# Reading a nanobody interface with the chaperone NapD

The starting design was a nanobody (VHH) of 113 residues, modelled against the β-strands of the chaperone NapD from Oceanospirillaceae. The target sequence may represent a single domain of that protein. Every structure and binding outcome described here was predicted by computation, not measured.

Target sequence: MRSPEQYVDSLEGEYHISSVIVQFKQDVHCQVKSGINDIEGAEIRGVDDDQGKMVVVVEHETERGMVSIIDQLKAISGVVNVSLVYHQVDDEQD

Starting nanobody: QVQLQESGGGLVQAGGSLRLSCAASGNTSSLYLMGWYRQAPGKEREFVAAILIDGDSFYADSVKGRFTISRDNAKNTVYLQMNSLKPEDTAVYYCASLNKPYWGQGTQVTVSS

Predicted structure:
């Protein structure tokens, strides 16, 4: 979990948080998890190996950066699909 | 901003059942993805189950078929029905928001053999 101090460092700009469902080929689940763990700004928050799906939270200062992380997730060998579940921007807009 | 309060823990014999509840209060508009983690003494906190606002659910391999996560969105409450409990399920169980770092204080579950 990220600390409160990390959020303070982004006070002047938008901060994007997205929850995505990563669907993956079950026989390579270890390689998929390792690939996700190598991506800065992505964190695995829960895994269901039997269903071949996991919850990944993606964070970045910009929307373009967040989309880039999601694209990196899609490019991991063994990933079948990445679906956006929830996207939040920390700014003055709701 | 959000408070999470777990309840329903206790002592139970192996093979028994418990139902955990997690009541959320405060600004609950961000609670799209809720779940349960657990931590046994001397071990890292581990994922147990998660549920989306639409009811789609995820289970760790160690609990699949035995545990059921559910939610009542009108009450802002998430439940974990734990059946066929084993001594290795003994842990402090934490309710959490998986898309934001909100944690409850935990509820102890102890399964005796």
């Amino acid at each position: 979990m990220r600390s409160p101090e990390q959020y303070v460092d982004s006070l002047e700009g938008e901060y994007h948080i997205s929850s995505v469902i990563v669907q993956f080929k079950q026989d390579v689940h270890c390689q998929v998890k390792s690939g996700i763990n190598d991506i800065e700004g992505a964190e695995i928050r829960g895994v269901d190996d039997d269903q071949g799906k996991m919850v990944v939270v993606v964070e970045h200062e910009t929307e373009r950066g967040m989309v880039s992380i999601i694209d990196q997730l899609k490019a991991i060998s063994g990933v079948v699909n990445v679906s956006l579940v929830y996207h939040q921007v920390d700014d003055e807009q709701d | 901003q959000v408070q999470l309060q777990e309840s329903g823990g206790g002592l139970v014999q192996a093979g028994g059942s418990l139902r955990l509840s997690c009541a959320a209060s405060g600004n609950t508009s961000s609670l799209y993805l809720m779940g349960w983690y657990r931590q046994a003494p001397g071990k890292e906190r581990e994922f147990v189950a998660a549920i989306l606002i639409d009811g789609d659910s995820f289970y760790a391999d160690s609990v699949k078929g035995r545990f059921t996560i559910s939610r009542d969105n009108a009450k802002n409450t998430v439940y974990l029905q734990m059946n066929s409990l084993k001594p290795e399920d003994t842990a402090v169980y934490y309710c959490a928001s998986l898309n934001k770092p909100y944690w409850g204080q935990g509820t102890q579950v102890t399964v005796s053999s």

Residues are numbered sequentially along each chain, without an antibody numbering scheme.

All three complementarity-determining regions (CDRs) met the target. In CDR1, Y32 lay against target Y86 and L33 against target V55. In CDR2, L52 touched target V85, D56 formed a salt bridge with target K53, and F58 nestled among target I21, D48, K53, M54 and V55, flanked by backbone hydrogen bonds from its neighbours. In CDR3, L98 engaged target R45, and K100 hydrogen-bonded to target Q88.

The nanobody's framework also took part. Its Y37 hydrogen-bonded to the backbone of target R45, F47 covered target G46 and V47, and K64 paired with target D48. Framework D61 sat near the like charges of target D48, D49 and D50.

Each mutant was built from, and compared with, the incumbent, meaning the highest-ranked design at that point. All mutations were in the nanobody.

## 1. L52Y

L52Y in CDR2 sent computed binding sharply down, and the starting design remained the incumbent. Leucine had rested against target V85, whereas the tyrosine mutant could not be placed reliably on the target. A longer, rigid side chain with a polar tip may fit this nonpolar spot poorly, although no dependable geometry was available to show it.

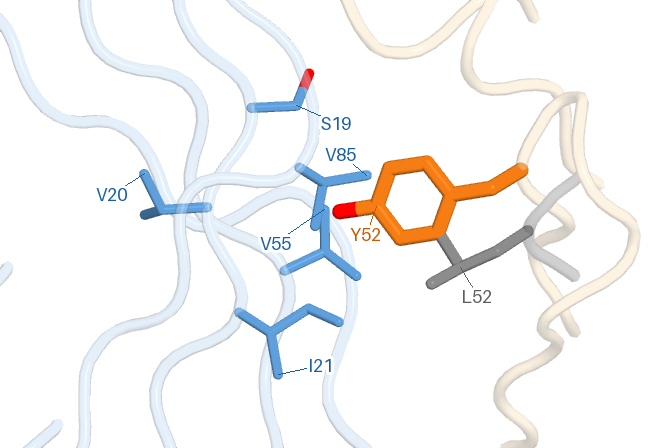
L52Y is shown with the old side chain in gray, the new one in orange, and target S19, V20, I21, V55 and V85 in blue. Dashes in these pictures mark polar contacts in a single prediction; the text counts only contacts that most of the models share.

## 2. L98W

With L98W in CDR3, predicted affinity was lower, so the mutation was dropped. Leucine had both leaned on target R45 and made a backbone hydrogen bond to it. Tryptophan touched target R45 and M1, but the hydrogen bond disappeared and the nanobody shifted. The bulky indole was probably hard to accommodate in the original arrangement.

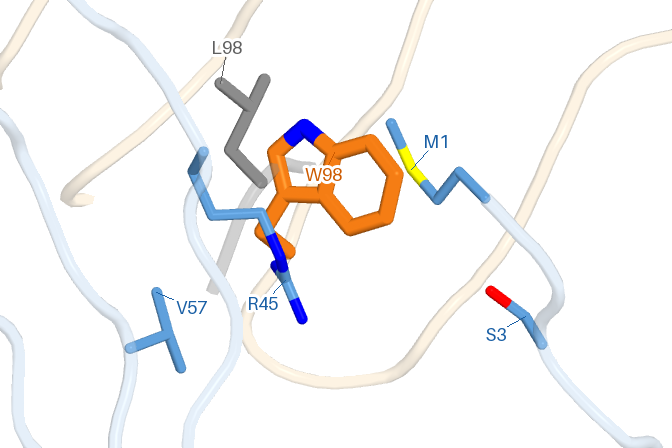
L98W is shown near target M1, S3, R45 and V57, with the old binder superimposed on the new pose.

## 3. D56F

The CDR2 mutation D56F was computed to be strongly unfavorable and was discarded. Aspartate had formed a salt bridge with target K53, and with phenylalanine no trustworthy binding pose emerged. Losing the charge pair is a plausible cause, though the added hydrophobic bulk could also have contributed.

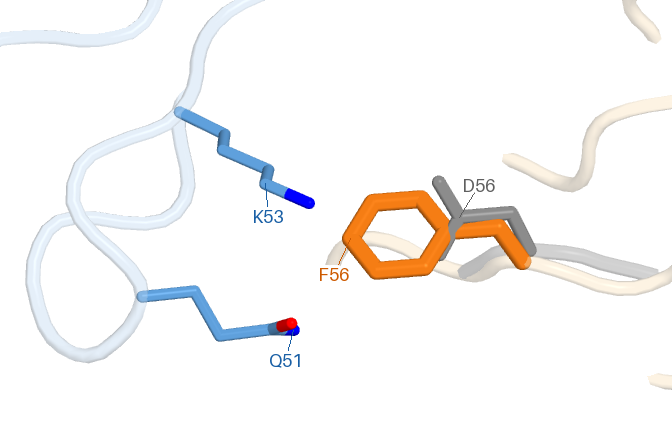
D56F is shown beside target Q51 and K53.

## 4. Y32F

Y32F in CDR1 left computed binding about the same, and the incumbent stood. Tyrosine had contacted target Y86, and phenylalanine kept that contact while also reaching target V85. The two side chains differ only by a hydroxyl, which apparently contributed little here.

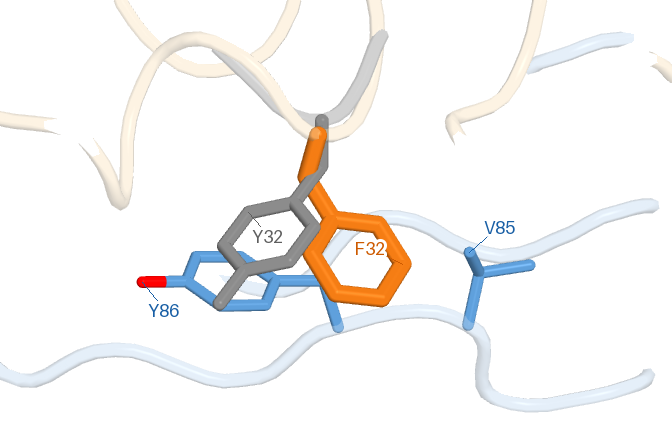
Y32F is shown with target V85 and Y86.

## 5. F58E

F58E in CDR2 was predicted to impair binding severely and was not kept. The phenyl ring had fitted among target I21, D48, K53, M54 and V55, while the glutamate mutant had no credible placement. The mutation probably removed a broad nonpolar contact, and it may also have brought a negative charge too near target D48.

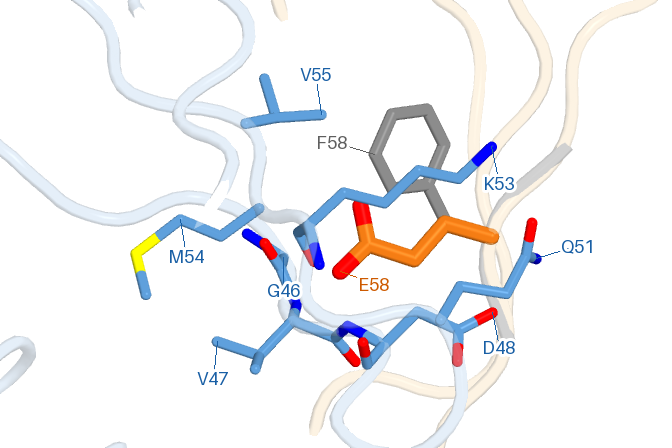
F58E, overlaid on the earlier design's pose, is shown among target G46, V47, D48, Q51, K53, M54 and V55.

## 6. Y59I

Predicted affinity was essentially unchanged by Y59I in CDR2, so tyrosine stayed. Both residues made a backbone hydrogen bond to target D48, an interaction that needs no particular side chain. Elsewhere, nanobody K64 stopped resting against target D50, at no evident cost.

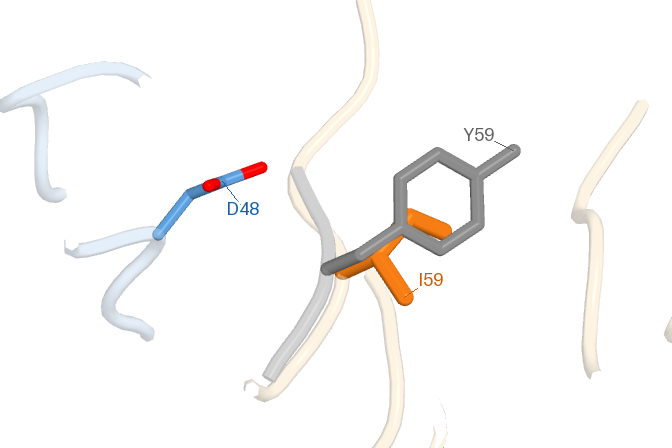
Y59I is shown next to target D48.

## 7. S97Y

With S97Y in CDR3, computed binding went up, and this mutant became the incumbent. Serine had made no persistent contact with the target, whereas tyrosine just grazed target Y86 and Q88. Such light contact does not fully explain the gain. The ring may have filled space at the edge of the interface or helped support the CDR3 loop.

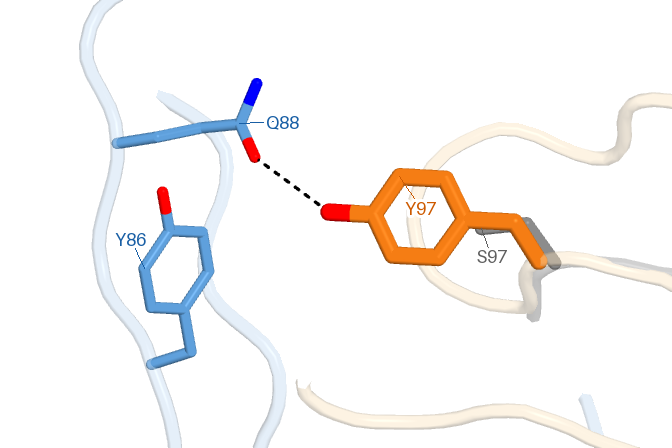
S97Y is shown with target Y86 and Q88.

## 8. L98W

L98W, now made alongside S97Y, gave a much lower predicted affinity and was set aside. This time tryptophan preserved both of leucine's interactions with target R45, including the backbone hydrogen bond, and also reached target V55. The contacts therefore do not explain the loss. Strain from fitting a large ring would be consistent with both tryptophan mutants, whereas a broken hydrogen bond could account only for the earlier one.

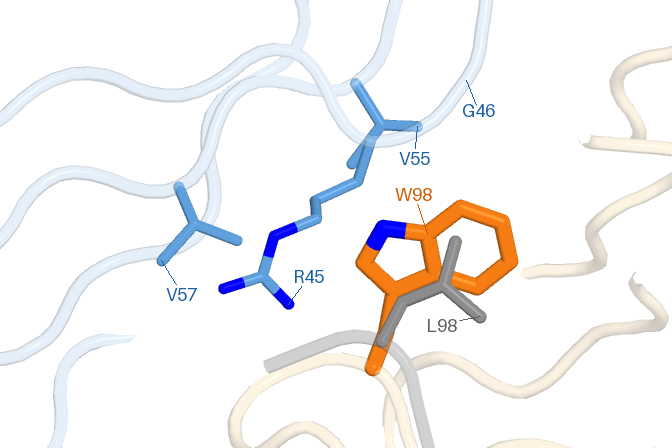
L98W is shown with target R45, G46, V55 and V57.

## 9. L98Y

Under L98Y, the modelled interface deteriorated greatly, and leucine was retained. Tyrosine lay against target V57 and Y86, giving up both the close contact and the backbone hydrogen bond with target R45. Together with the tryptophan results, this suggested that the site suited a medium aliphatic side chain better than a large aromatic one.

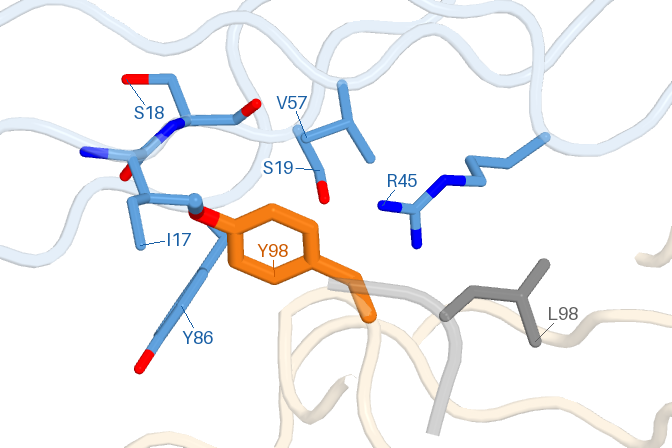
L98Y is shown among target I17, S18, S19, R45, V57 and Y86.

## 10. Y59N

Y59N was computed to be roughly neutral and was not adopted. Asparagine maintained the backbone hydrogen bond to target D48. Aromatic, branched and small polar residues had now performed alike at this CDR2 position, which implied that its main chain did the work.

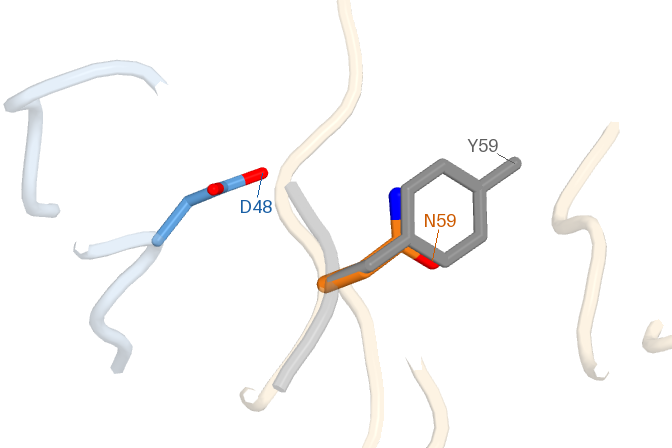
Y59N is shown beside target D48.

## 11. P101L

P101L in CDR3 was predicted to improve binding, and it joined S97Y in the new incumbent. Proline had only brushed target R45, but leucine settled against it. Arginine has a stretch of methylene groups below its charged tip, and leucine may have made better use of that surface. Removing proline's backbone constraint could also have helped.

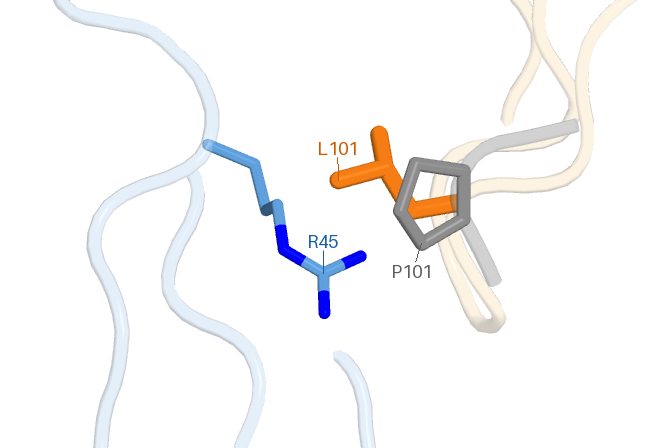
P101L is shown with target R45.

## 12. L33I

With L33I in CDR1, the modelled interface improved, and the mutation was carried forward with S97Y and P101L. Leucine had contacted target V55, while isoleucine spanned target V55 and V85. Nanobody L52 also switched from target V85 to target I21, and nanobody N99 gained contact with target Y86.

Leucine and isoleucine are isomers, with isoleucine branching closer to the backbone. The benefit thus probably came from shape, which may have let several side chains fit the hydrophobic patch more closely.

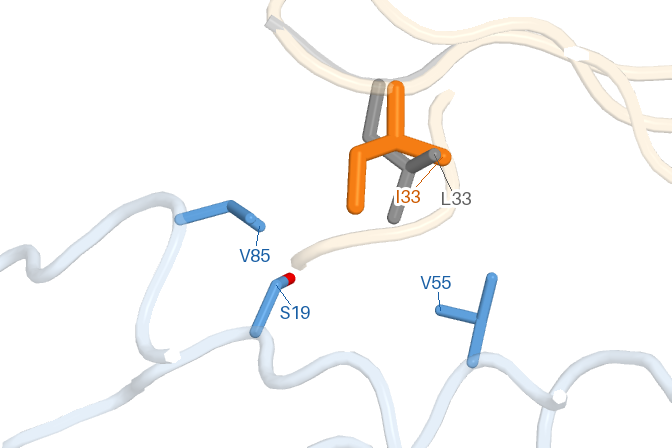
L33I is shown with target S19, V55 and V85.

## 13. S57T

After S57T in CDR2, computed binding held about level, and the incumbent kept its serine. Either residue made backbone hydrogen bonds to target Q51 and K53. Threonine's extra methyl group found no new partner, so it seems simply to have been tolerated.

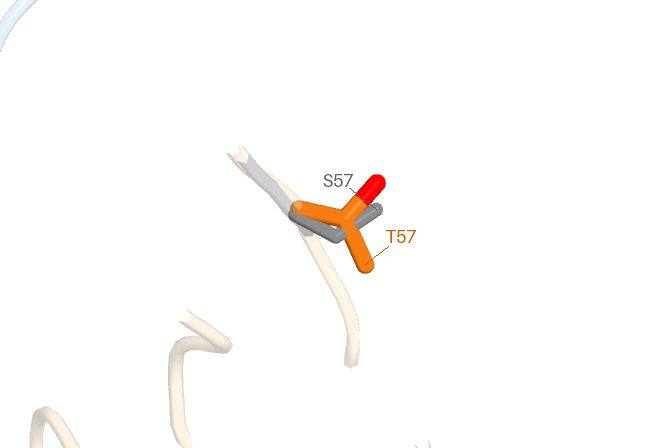
S57T is shown alone, with no target residue near enough to be drawn.

## 14. F58Q

F58Q brought a steep fall in predicted affinity and was rejected. Phenylalanine had touched target I21, D48 and K53 through V55, but the glutamine mutant yielded no reliable complex. Glutamine resembles glutamate without the charge, so repulsion alone could not explain both mutants at this position. Loss of the aromatic ring was the likelier common cause.

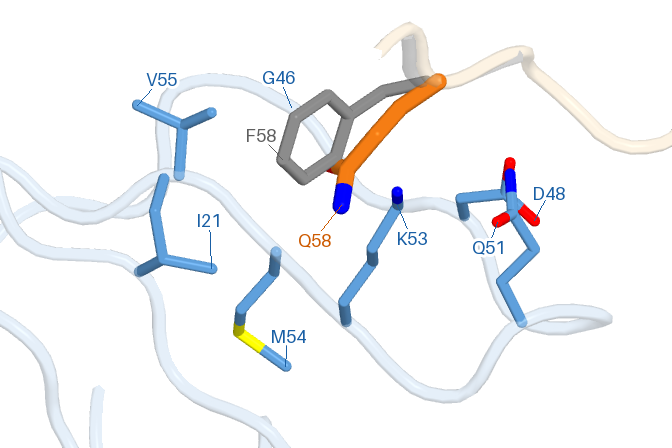
F58Q, overlaid on the earlier design's pose, is shown among target I21, G46, D48, Q51, K53, M54 and V55.

## 15. L52F

Computed binding went down with L52F, leaving the incumbent in place. Where leucine had touched target I21, phenylalanine reached target I21, V55 and V85. However, nanobody I33 lost contact with target V55, S57 lost its backbone hydrogen bond to target K53, and N99 parted from target Y86. Framework D61 also came near the like charge of target D50.

The ring appears to have gained its contacts at the expense of others. Excess bulk would also fit the earlier L52Y result.

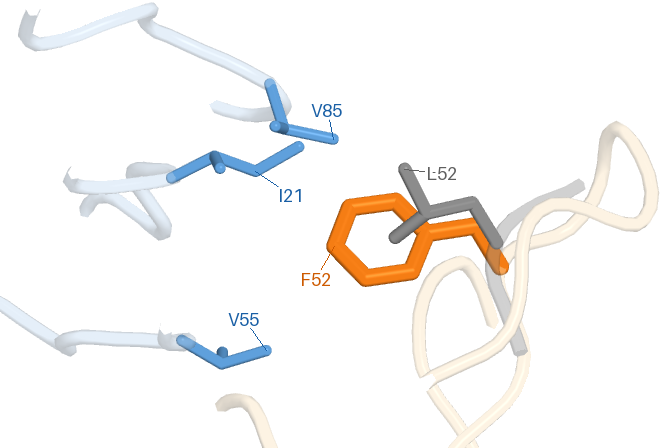
L52F is shown with target I21, V55 and V85.

## 16. Y32I

Y32I made no appreciable difference to predicted affinity and was not carried forward. Isoleucine rested against target Y86, as tyrosine had. This CDR1 contact apparently did not depend on aromatic stacking, since an aliphatic surface served about equally well.

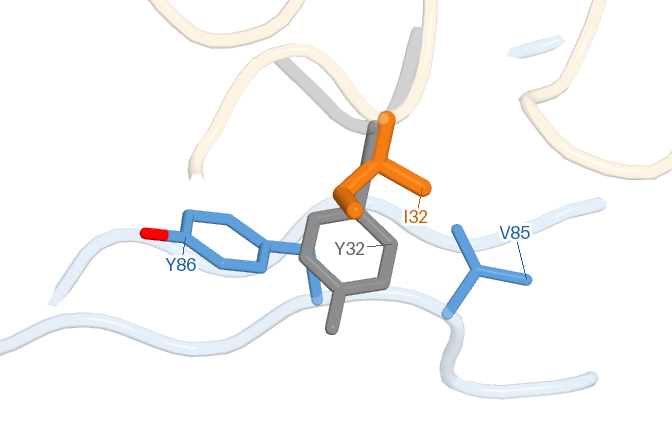
Y32I is shown near target V85 and Y86.

## 17. Y32F

Repeated on the current incumbent, Y32F was again computed to be about neutral, and tyrosine remained. Phenylalanine preserved the contact with target Y86, although nanobody N99 lost its own contact with that residue. The hydroxyl thus seemed dispensable in both sequence backgrounds.

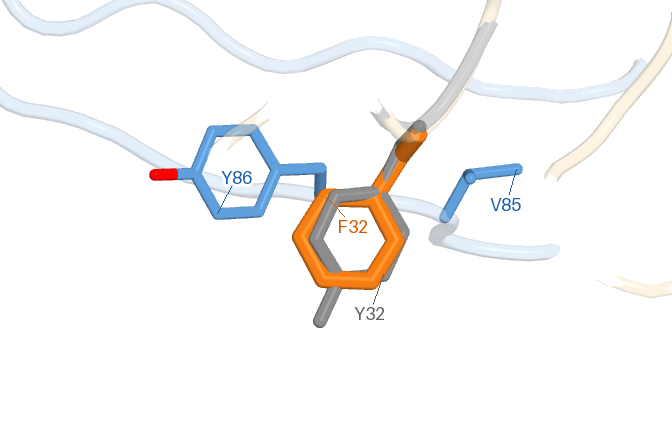
Y32F is shown beside target V85 and Y86.

## 18. D56E

D56E left the modelled interface about as favorable as before, so the incumbent was unchanged. Glutamate kept the salt bridge to target K53, while nanobody I33 lost contact with target V55. Set beside D56F, this suggested that the negative charge mattered more than the exact length of the side chain.

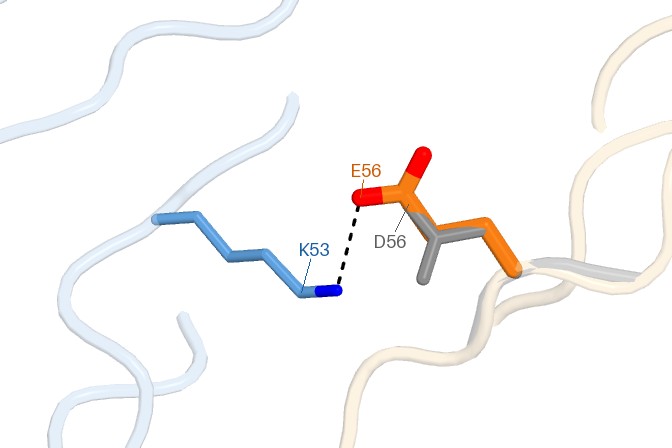
D56E is shown with target K53.

## The final design

The best design overall was mutant 12, which carried L33I, S97Y and P101L. Its predicted binding was far better than that of the start, and its interface was modelled with confidence.

Final nanobody: QVQLQESGGGLVQAGGSLRLSCAASGNTSSLYIMGWYRQAPGKEREFVAAILIDGDSFYADSVKGRFTISRDNAKNTVYLQMNSLKPEDTAVYYCAYLNKLYWGQGTQVTVSS

CDR2 retained its aromatic contact, salt bridge and backbone hydrogen bonds. In CDR1, S30 joined Y32 against target Y86. In CDR3, N99 hydrogen-bonded to target S19, R45 and Q88, while K100 lay against target I17 and paired with target D90. Framework K64 formed salt bridges with target D48 and D50, although D61 remained near the like charge of target D49.

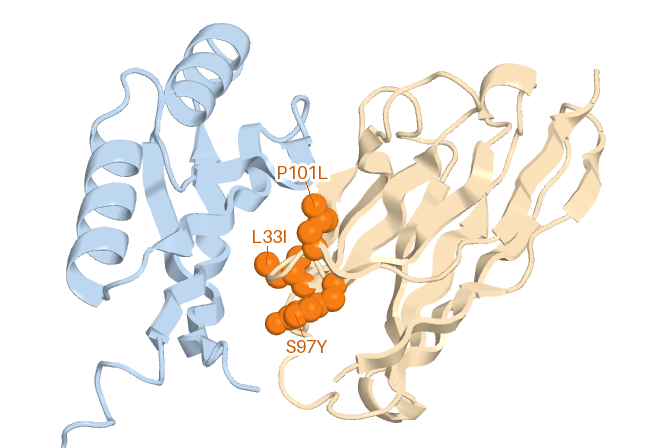
The whole final complex is shown with the target in pale blue, the nanobody in pale orange, and the side chains changed by L33I, S97Y and P101L as orange spheres.

## What this target wants from a binder

The predictions favored phenylalanine at nanobody position 58, set against the surface around target I21 and V55, and an acidic residue at position 56 to meet target K53. They favored medium aliphatic side chains in two places: isoleucine at 33 and leucine at 52 over target I21, V55 and V85, and leucines at 98 and 101 against target R45. Tyrosine was preferred to serine at 97, for reasons the contacts left unclear.

Other nanobody positions allowed more freedom. Position 32 accepted tyrosine, phenylalanine or isoleucine against target Y86, and positions 57 and 59, which bonded through the backbone, tolerated the substitutions tried.

The predictions argued against polar replacements for the ring at 58, a hydrophobic ring in place of the acid at 56, and aromatic bulk at 52 or 98, even where the larger side chain touched more of the target.